Substitutions in a minibinder against ribosome-binding factor A

The target is ribosome-binding factor A, a bacterial protein that assists maturation of the small ribosomal subunit. Its sequence is: MPREFTRSERVAAQLHREIAQIIQQDVKNPDVGFVSVSEVDVTRDISLARVYVTVFDSEEAVTSIKALNKAAGFIRTRVGNKMRMRHVPELRFLHDASVETGAKVDALIAKALRQDADHPDWDPDTPMDDSVSDSDGD

The site comprises a helix near the target's C-terminus, where nonpolar side chains lie among charged ones, and the adjoining strands. The helical, 84-residue binder starts as: SVPMRIIAHLREFKRLVFVLRDNPEDGEENLQKLKDVREMYVQDIPLTSELAREVLQVMSDFIEEQEPNVKLQKKIQEERAANQ

The two are predicted to dock like this:
Amino acid sequence: MPREFTRSERVAAQLHREIAQIIQQDVKNPDVGFVSVSEVDVTRDISLARVYVTVFDSEEAVTSIKALNKAAGFIRTRVGNKMRMRHVPELRFLHDASVETGAKVDALIAKALRQDADHPDWDPDTPMDDSVSDSDGD
Amino acid sequence: SVPMRIIAHLREFKRLVFVLRDNPEDGEENLQKLKDVREMYVQDIPLTSELAREVLQVMSDFIEEQEPNVKLQKKIQEERAANQ
Repeated sequence: MPREFTRSERVAAQLHREIAQIIQQDVKNPDVGFVSVSEVDVTRDISLARVYVTVFDSEEAVTSIKALNKAAGFIRTRVGNKMRMRHVPELRFLHDASVETGAKVDALIAKALRQDADHPDWDPDTPMDDSVSDSDGD
Repeated sequence: SVPMRIIAHLREFKRLVFVLRDNPEDGEENLQKLKDVREMYVQDIPLTSELAREVLQVMSDFIEEQEPNVKLQKKIQEERAANQ
């Protein structure tokens, strides 16, 4: 009985589904590349939708986002027809760099942990398998 | 150890990355906190290893990419205030 979602939240959820489908099926520009919609955030007056996008090849993210924003009017028109909305929010595509950066940070933490673990105890004569003689290392 | 100190800075940076993403209305403040973490990292960690430099590059790349997003959010807030 109580409503827990605002109108803007319901619009955002529906936009997420429709925009993802339109990008996959109807947007043919190769500059878009392989992208996925990760989140849609709609302003309370439903005038603007921020569409956060992850990009498979992060080095191409600027090109992909630029291409999506050039197609924003086309996508907005398709969304309006499918959702039968009179006042479709303006679409603005943004790279979801936070998720990608989080993954890069996790990888760097793992790398730092491996480097720390590779140092033996404080003992220069480590018990590692050392089959090479250093007898002539004078 | 230097790798463990790097990890501490990375964990705080990651936390603030998601604070920025999840609180777009406070974007200028939260972006500045990310810049402050980068500055503290540079003061604390010698940049003599590839790992140390790679971490700095990741921090710098994210901060630079976010500046237009913070400007966009400020513009949206100004437009909403003008329409109320």

All structures and binding outcomes here are computed predictions, with no measurements behind them. Each trial alters the running best, initially the starting design, and substitutions always refer to the binder.

Trial 1 makes P3D+F13M+E54K. Pro3 rests on target Ala112 and Asp116, Phe13 grazes Thr101, and Glu54 touches Leu108 and pairs with Lys111. The variant is predicted to grip about as tightly as the running best. Asp3 hydrogen-bonds to the backbone of target Asp116 despite their like charges, Met13 reaches Val105, and Lys54 loses the salt bridge. Gains and losses may cancel.

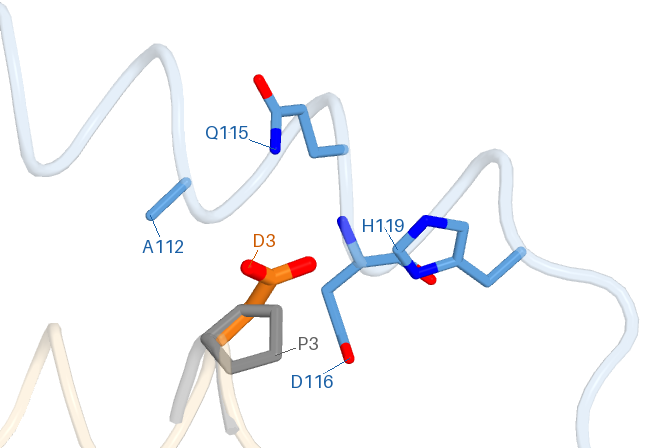
P3D, with the old side chain in gray, the new one in orange, and target Ala112, Gln115, Asp116 and His119 in blue. These views use one predicted model apiece and draw its polar contacts as dashes; the description keeps to bonds found in a majority of the models.

Trial 2, Q73D, replaces a glutamine hydrogen-bonded to target Arg50. If tested, it is expected to come out level with the running best. Asp73 forms a salt bridge with the same arginine, apparently an even exchange of polar contacts.

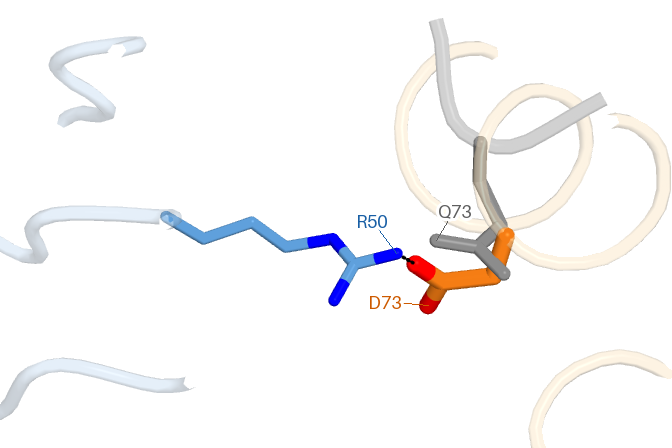
Q73D beside target Arg50.

Trial 3, P3L+F62H, changes the proline on target Ala112 and Asp116 and the phenylalanine on Ala97, Ser98 and Thr101. Modelling suggests little effect on recognition. Leu3 meets target Gln115, Asp116 and Trp122, while His62 keeps the old ring's partners and hydrogen-bonds to Thr101. Binder Leu51 loses target Gln115, perhaps offsetting these additions.

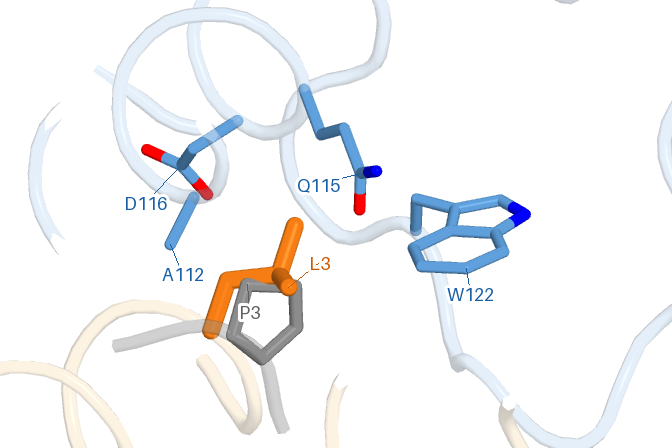
P3L with target Ala112, Gln115, Asp116 and Trp122.

Trial 4 makes F18Q+F62L+E65D. Phe18 lies on target Ser98 and Val99, Phe62 covers Ala97, Ser98 and Thr101, and Glu65 hydrogen-bonds to His95. Set against the running best, the variant is a stronger predicted binder, and all three substitutions are carried forward. Gln18 and Asp65 have no persistent partners and Leu62 touches only target Thr101, but binder Val17, Arg21 and Asn69 gain target Thr101, Tyr52 and Leu94, respectively. Removing two bulky rings may let the helices settle differently, though no single substitution can be credited.

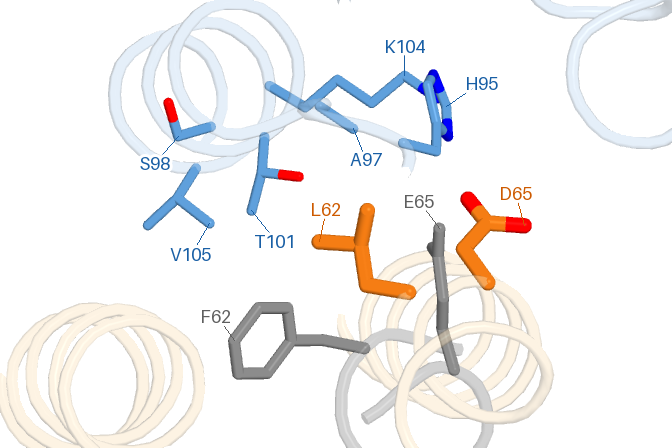
F62L and E65D near target His95, Ala97, Ser98 and Thr101.

Trial 5, V55W, enlarges a valine that sits on target Leu108. It greatly impairs predicted binding. Trp55 still touches that leucine, but binder Leu10 loses target Val105, suggesting that the indole is too large for the closely fitted helices.

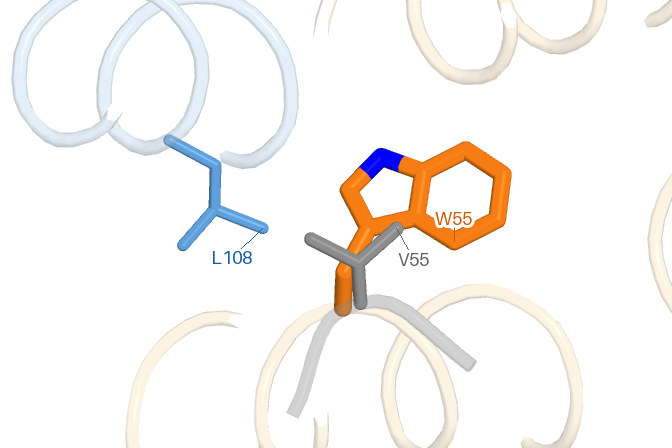
V55W beside target Leu108.

Trial 6, N69P, removes a third-helix asparagine that touches target Leu94 and hydrogen-bonds to the His95 backbone. The substitution weakens computed binding. Pro69 only brushes target His95, and binder Glu79 loses its salt bridge to target Arg92. Proline cannot donate a hydrogen bond and may also distort the helix.

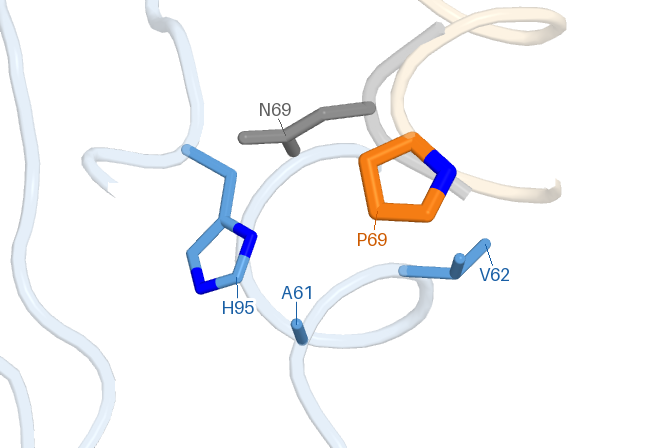
N69P with target Ala61, Val62 and His95, the old binder overlaid on the new pose.

Trial 7, L10M, alters a first-helix leucine nestled against target Val105, Leu108 and Ile109. Once it is made, the binder is predicted to grip more loosely. Methionine keeps all three partners, so the contacts do not explain the loss; leucine's branched shape may simply fit better.

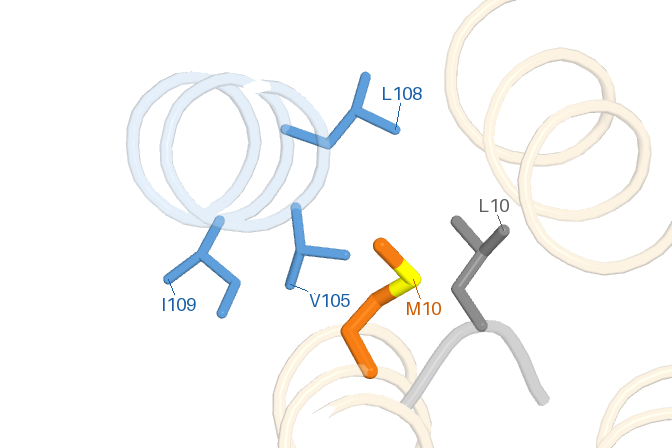
L10M among target Val105, Leu108 and Ile109.

Trial 8, I76Q, replaces an isoleucine lying against target Arg92. The variant is expected to fall behind the running best. Gln76 scarcely reaches the arginine, and binder Leu72 loses target Leu94. A nonpolar side chain probably suits the arginine's aliphatic stem better than an amide does.

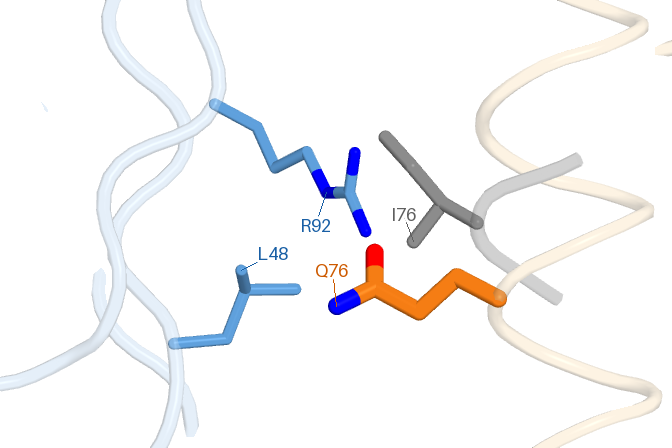
I76Q with target Leu48 and Arg92.

Trial 9, P24F+L62F, changes a loop proline on target Arg50 and the leucine on Thr101. Modelling suggests that the pair hinders recognition. Phe24 only skims target Tyr52 and Leu94, Phe62 touches Ala97 and Thr101, and the binder shifts, losing the hydrogen bond from its Gln73 to target Arg50. Either ring, or the loss of proline's rigidity, could be responsible.

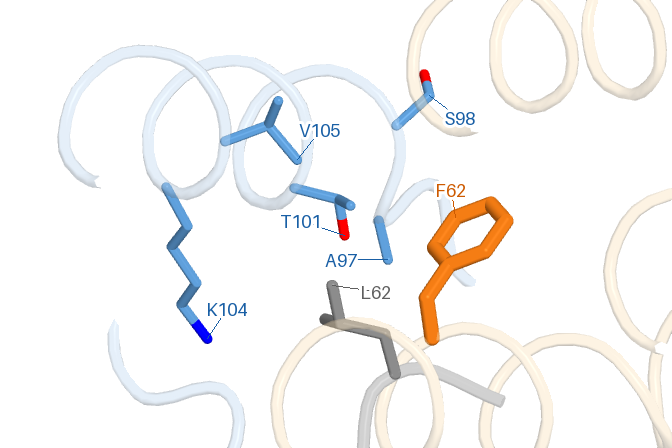
L62F near target Ala97, Ser98 and Thr101.

Trial 10 makes M4W+L10F+E79R. Met4 touches target Asp116, Leu10 sits on Val105, Leu108 and Ile109, and Glu79 pairs with Arg92 close to Glu90. The variant is a far weaker predicted binder than the running best. It cannot be placed reliably on the target, so its contacts are unknown; crowding by the aromatic rings is one possible cause.

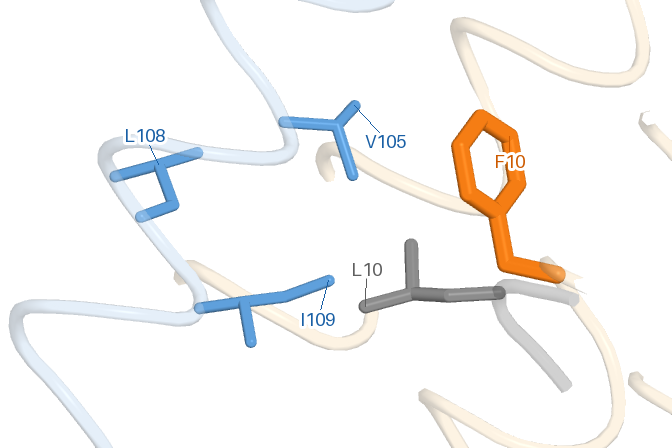
L10F with target Val105, Leu108 and Ile109.

Trial 11, L51N, replaces a leucine resting on target Lys111, Ala112 and Gln115. It impairs modelled binding. Asn51 gains a hydrogen bond to target Gln115 but no longer covers Ala112, and the new bond seems not to repay the lost nonpolar contact.

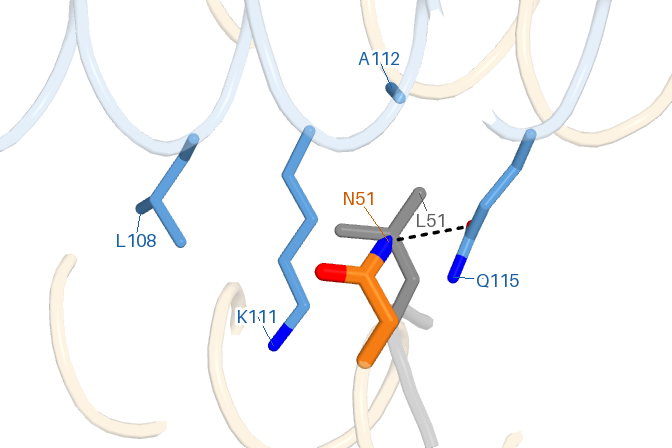
L51N with target Leu108, Lys111, Ala112 and Gln115.

Trial 12, P3E+K71E, changes the proline on target Ala112 and Asp116 and a lysine with no lasting target contact. The pair weakens predicted binding. Glu3 adds target Gln115 but brings negative charge close to Asp116, while Glu71 finds no partner. Repulsion is plausible, although Asp3 is tolerated in the trial 1 combination, so the charge reversal at position 71 may also matter.

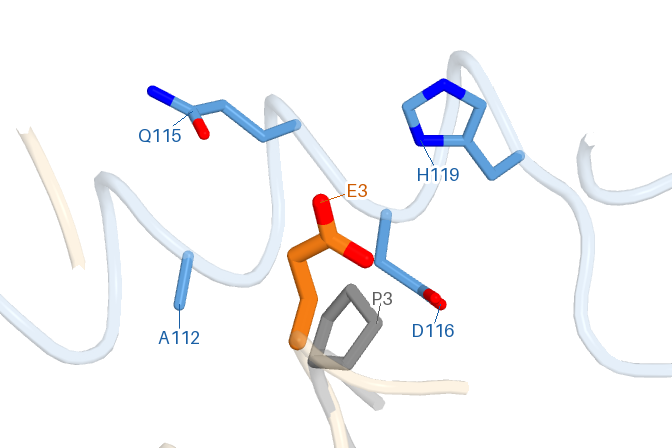
P3E near target Ala112, Gln115, Asp116 and His119.

Trial 13 makes I7Q+R21Y. Ile7 contacts target Ile109, Ala112 and Leu113, while Arg21 forms salt bridges with Glu39 and Asp96 and leans on Tyr52. The binder is predicted to hold the target more loosely than the running best does. Gln7 loses target Ala112, and Tyr21 touches only Ser98. Both the missing salt bridges and the reduced nonpolar contact may contribute.

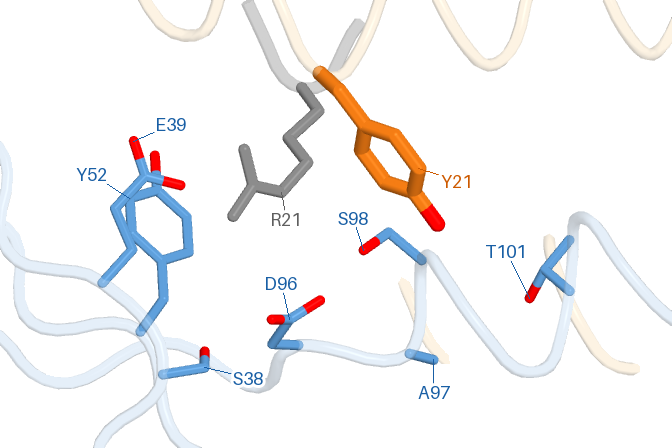
R21Y with target Glu39, Tyr52, Asp96 and Ser98.

Trial 14, L62H+Q77R, changes the leucine on target Thr101 and a glutamine without a regular partner. The variant is expected to come out ahead of the running best, and both substitutions are kept. His62 touches target Ala97 and hydrogen-bonds to Thr101, whereas Arg77 makes no stable contact. Pairing an imidazole with the threonine hydroxyl may help, but the same bond brings no net gain in trial 3, and a longer-range effect of Arg77 remains possible.

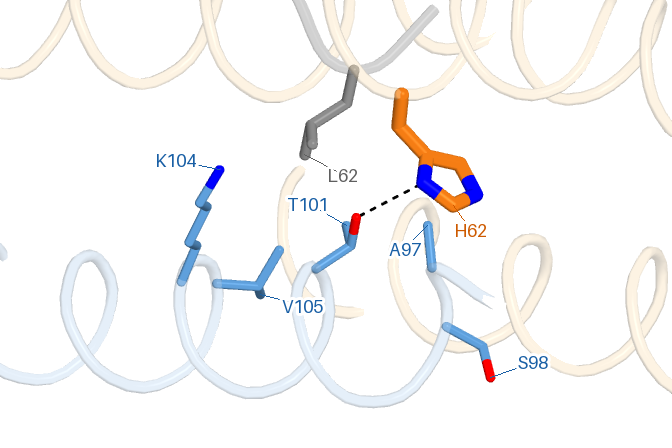
L62H near target Ala97, Ser98 and Thr101.

Trial 15 makes L10F+D65Y+Q73D. Leu10 lies on target Val105, Leu108 and Ile109, Asp65 now hydrogen-bonds to His95, and Gln73 bonds to Arg50. Against the running best, this is a much weaker computed binder. Tyr65 bonds to the backbone of target His95 and Asp73 pairs with Arg50 and Arg92, but Phe10 loses Ile109. Binder Val58 and Asn69 also lose contacts. L10F is shared with trial 10 and is a likely cause, though neither trial isolates it.

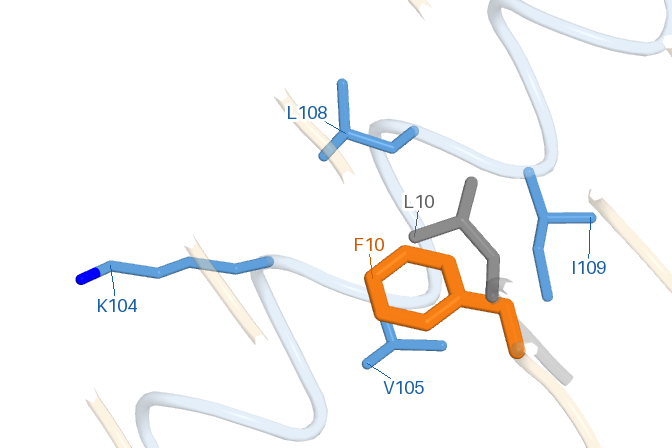
L10F with target Lys104, Val105, Leu108 and Ile109.

Trial 16, N69L, replaces the asparagine that touches target Leu94 and bonds to the His95 backbone. The substitution strengthens predicted binding and is carried forward. The binder repositions, and Leu69 lies against target Ala61, Val62, Ile65 and His95. Burying this largely nonpolar patch, which takes in another target helix, probably outweighs the hydrogen bonds lost at His95.

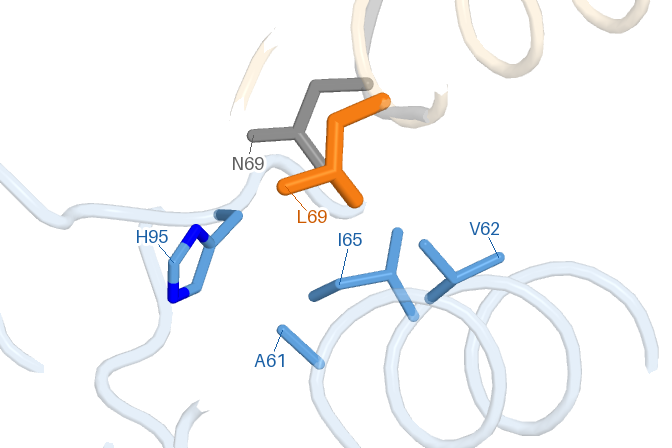
N69L with target Ala61, Val62, Ile65 and His95, the old binder overlaid on the new pose.

Trial 17, M4L+H62I, changes the methionine on target Asp116 and the histidine bonded to Thr101. Predicted binding hardly moves. Leu4 and Ile62 keep those respective partners without the hydrogen bond, suggesting that it is dispensable in this pose.

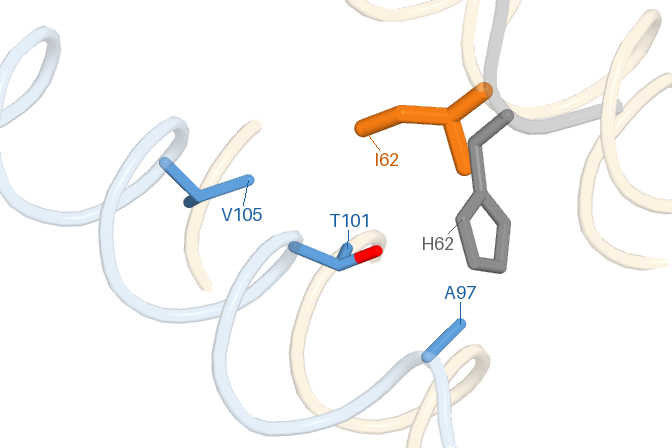
H62I with target Ala97, Thr101 and Val105.

Trial 18, E54H, replaces the glutamate that touches target Leu108 and pairs with Lys111. It leaves computed binding essentially as is. His54 keeps the leucine contact and loses the salt bridge, which, in keeping with trial 1, seems to contribute little.

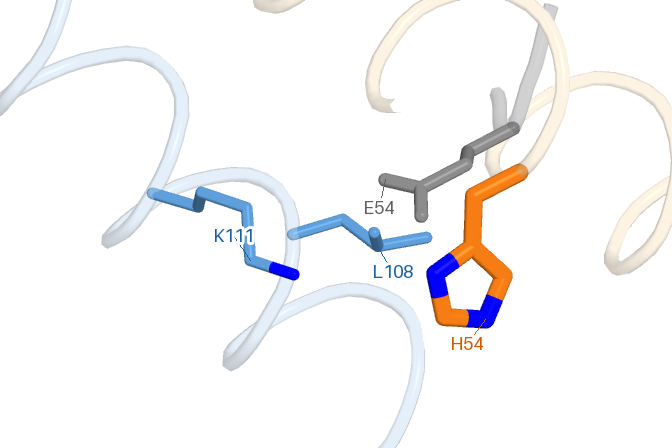
E54H beside target Leu108 and Lys111.

The overall best is the trial 16 design, which differs from the start by F18Q+F62H+E65D+N69L+Q77R. It is predicted to bind far better than the starting design, with a confidently modelled interface. Its sequence is: SVPMRIIAHLREFKRLVQVLRDNPEDGEENLQKLKDVREMYVQDIPLTSELAREVLQVMSDHIEDQEPLVKLQKKIREERAANQ

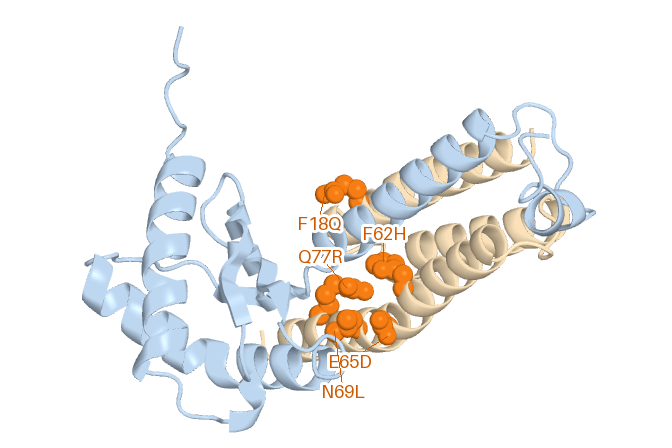
The final complex, with the target in pale blue, the binder in pale orange, and side chains that differ from the start as orange spheres.

The predictions favor a binder that lays aliphatic side chains along the target helix from Val105 to Leu113, here Ile7, Leu10, Leu51, Val55 and Val58. They also favor leucine at binder position 69, facing target Ala61, Val62 and Ile65, the only gain traced to a single substitution. Around these patches, the final model pairs binder Arg21 with target Glu39 and Asp96, and binder Lys14 with target Asp106, though neither residue is varied alone. Opposite target Thr101, binder position 62 appears to accept histidine or isoleucine, and positions 54 and 73 tolerate some polar exchanges.

The predictions disfavor tryptophan at binder position 55, methionine and probably phenylalanine at 10, proline at 69, and amides in place of Leu51 or, in the earlier pose, Ile76. Replacing Ile7 and Arg21 together is also unfavorable. On the whole, they reward well-fitted nonpolar side chains of moderate size more than extra bulk or added polar bonds.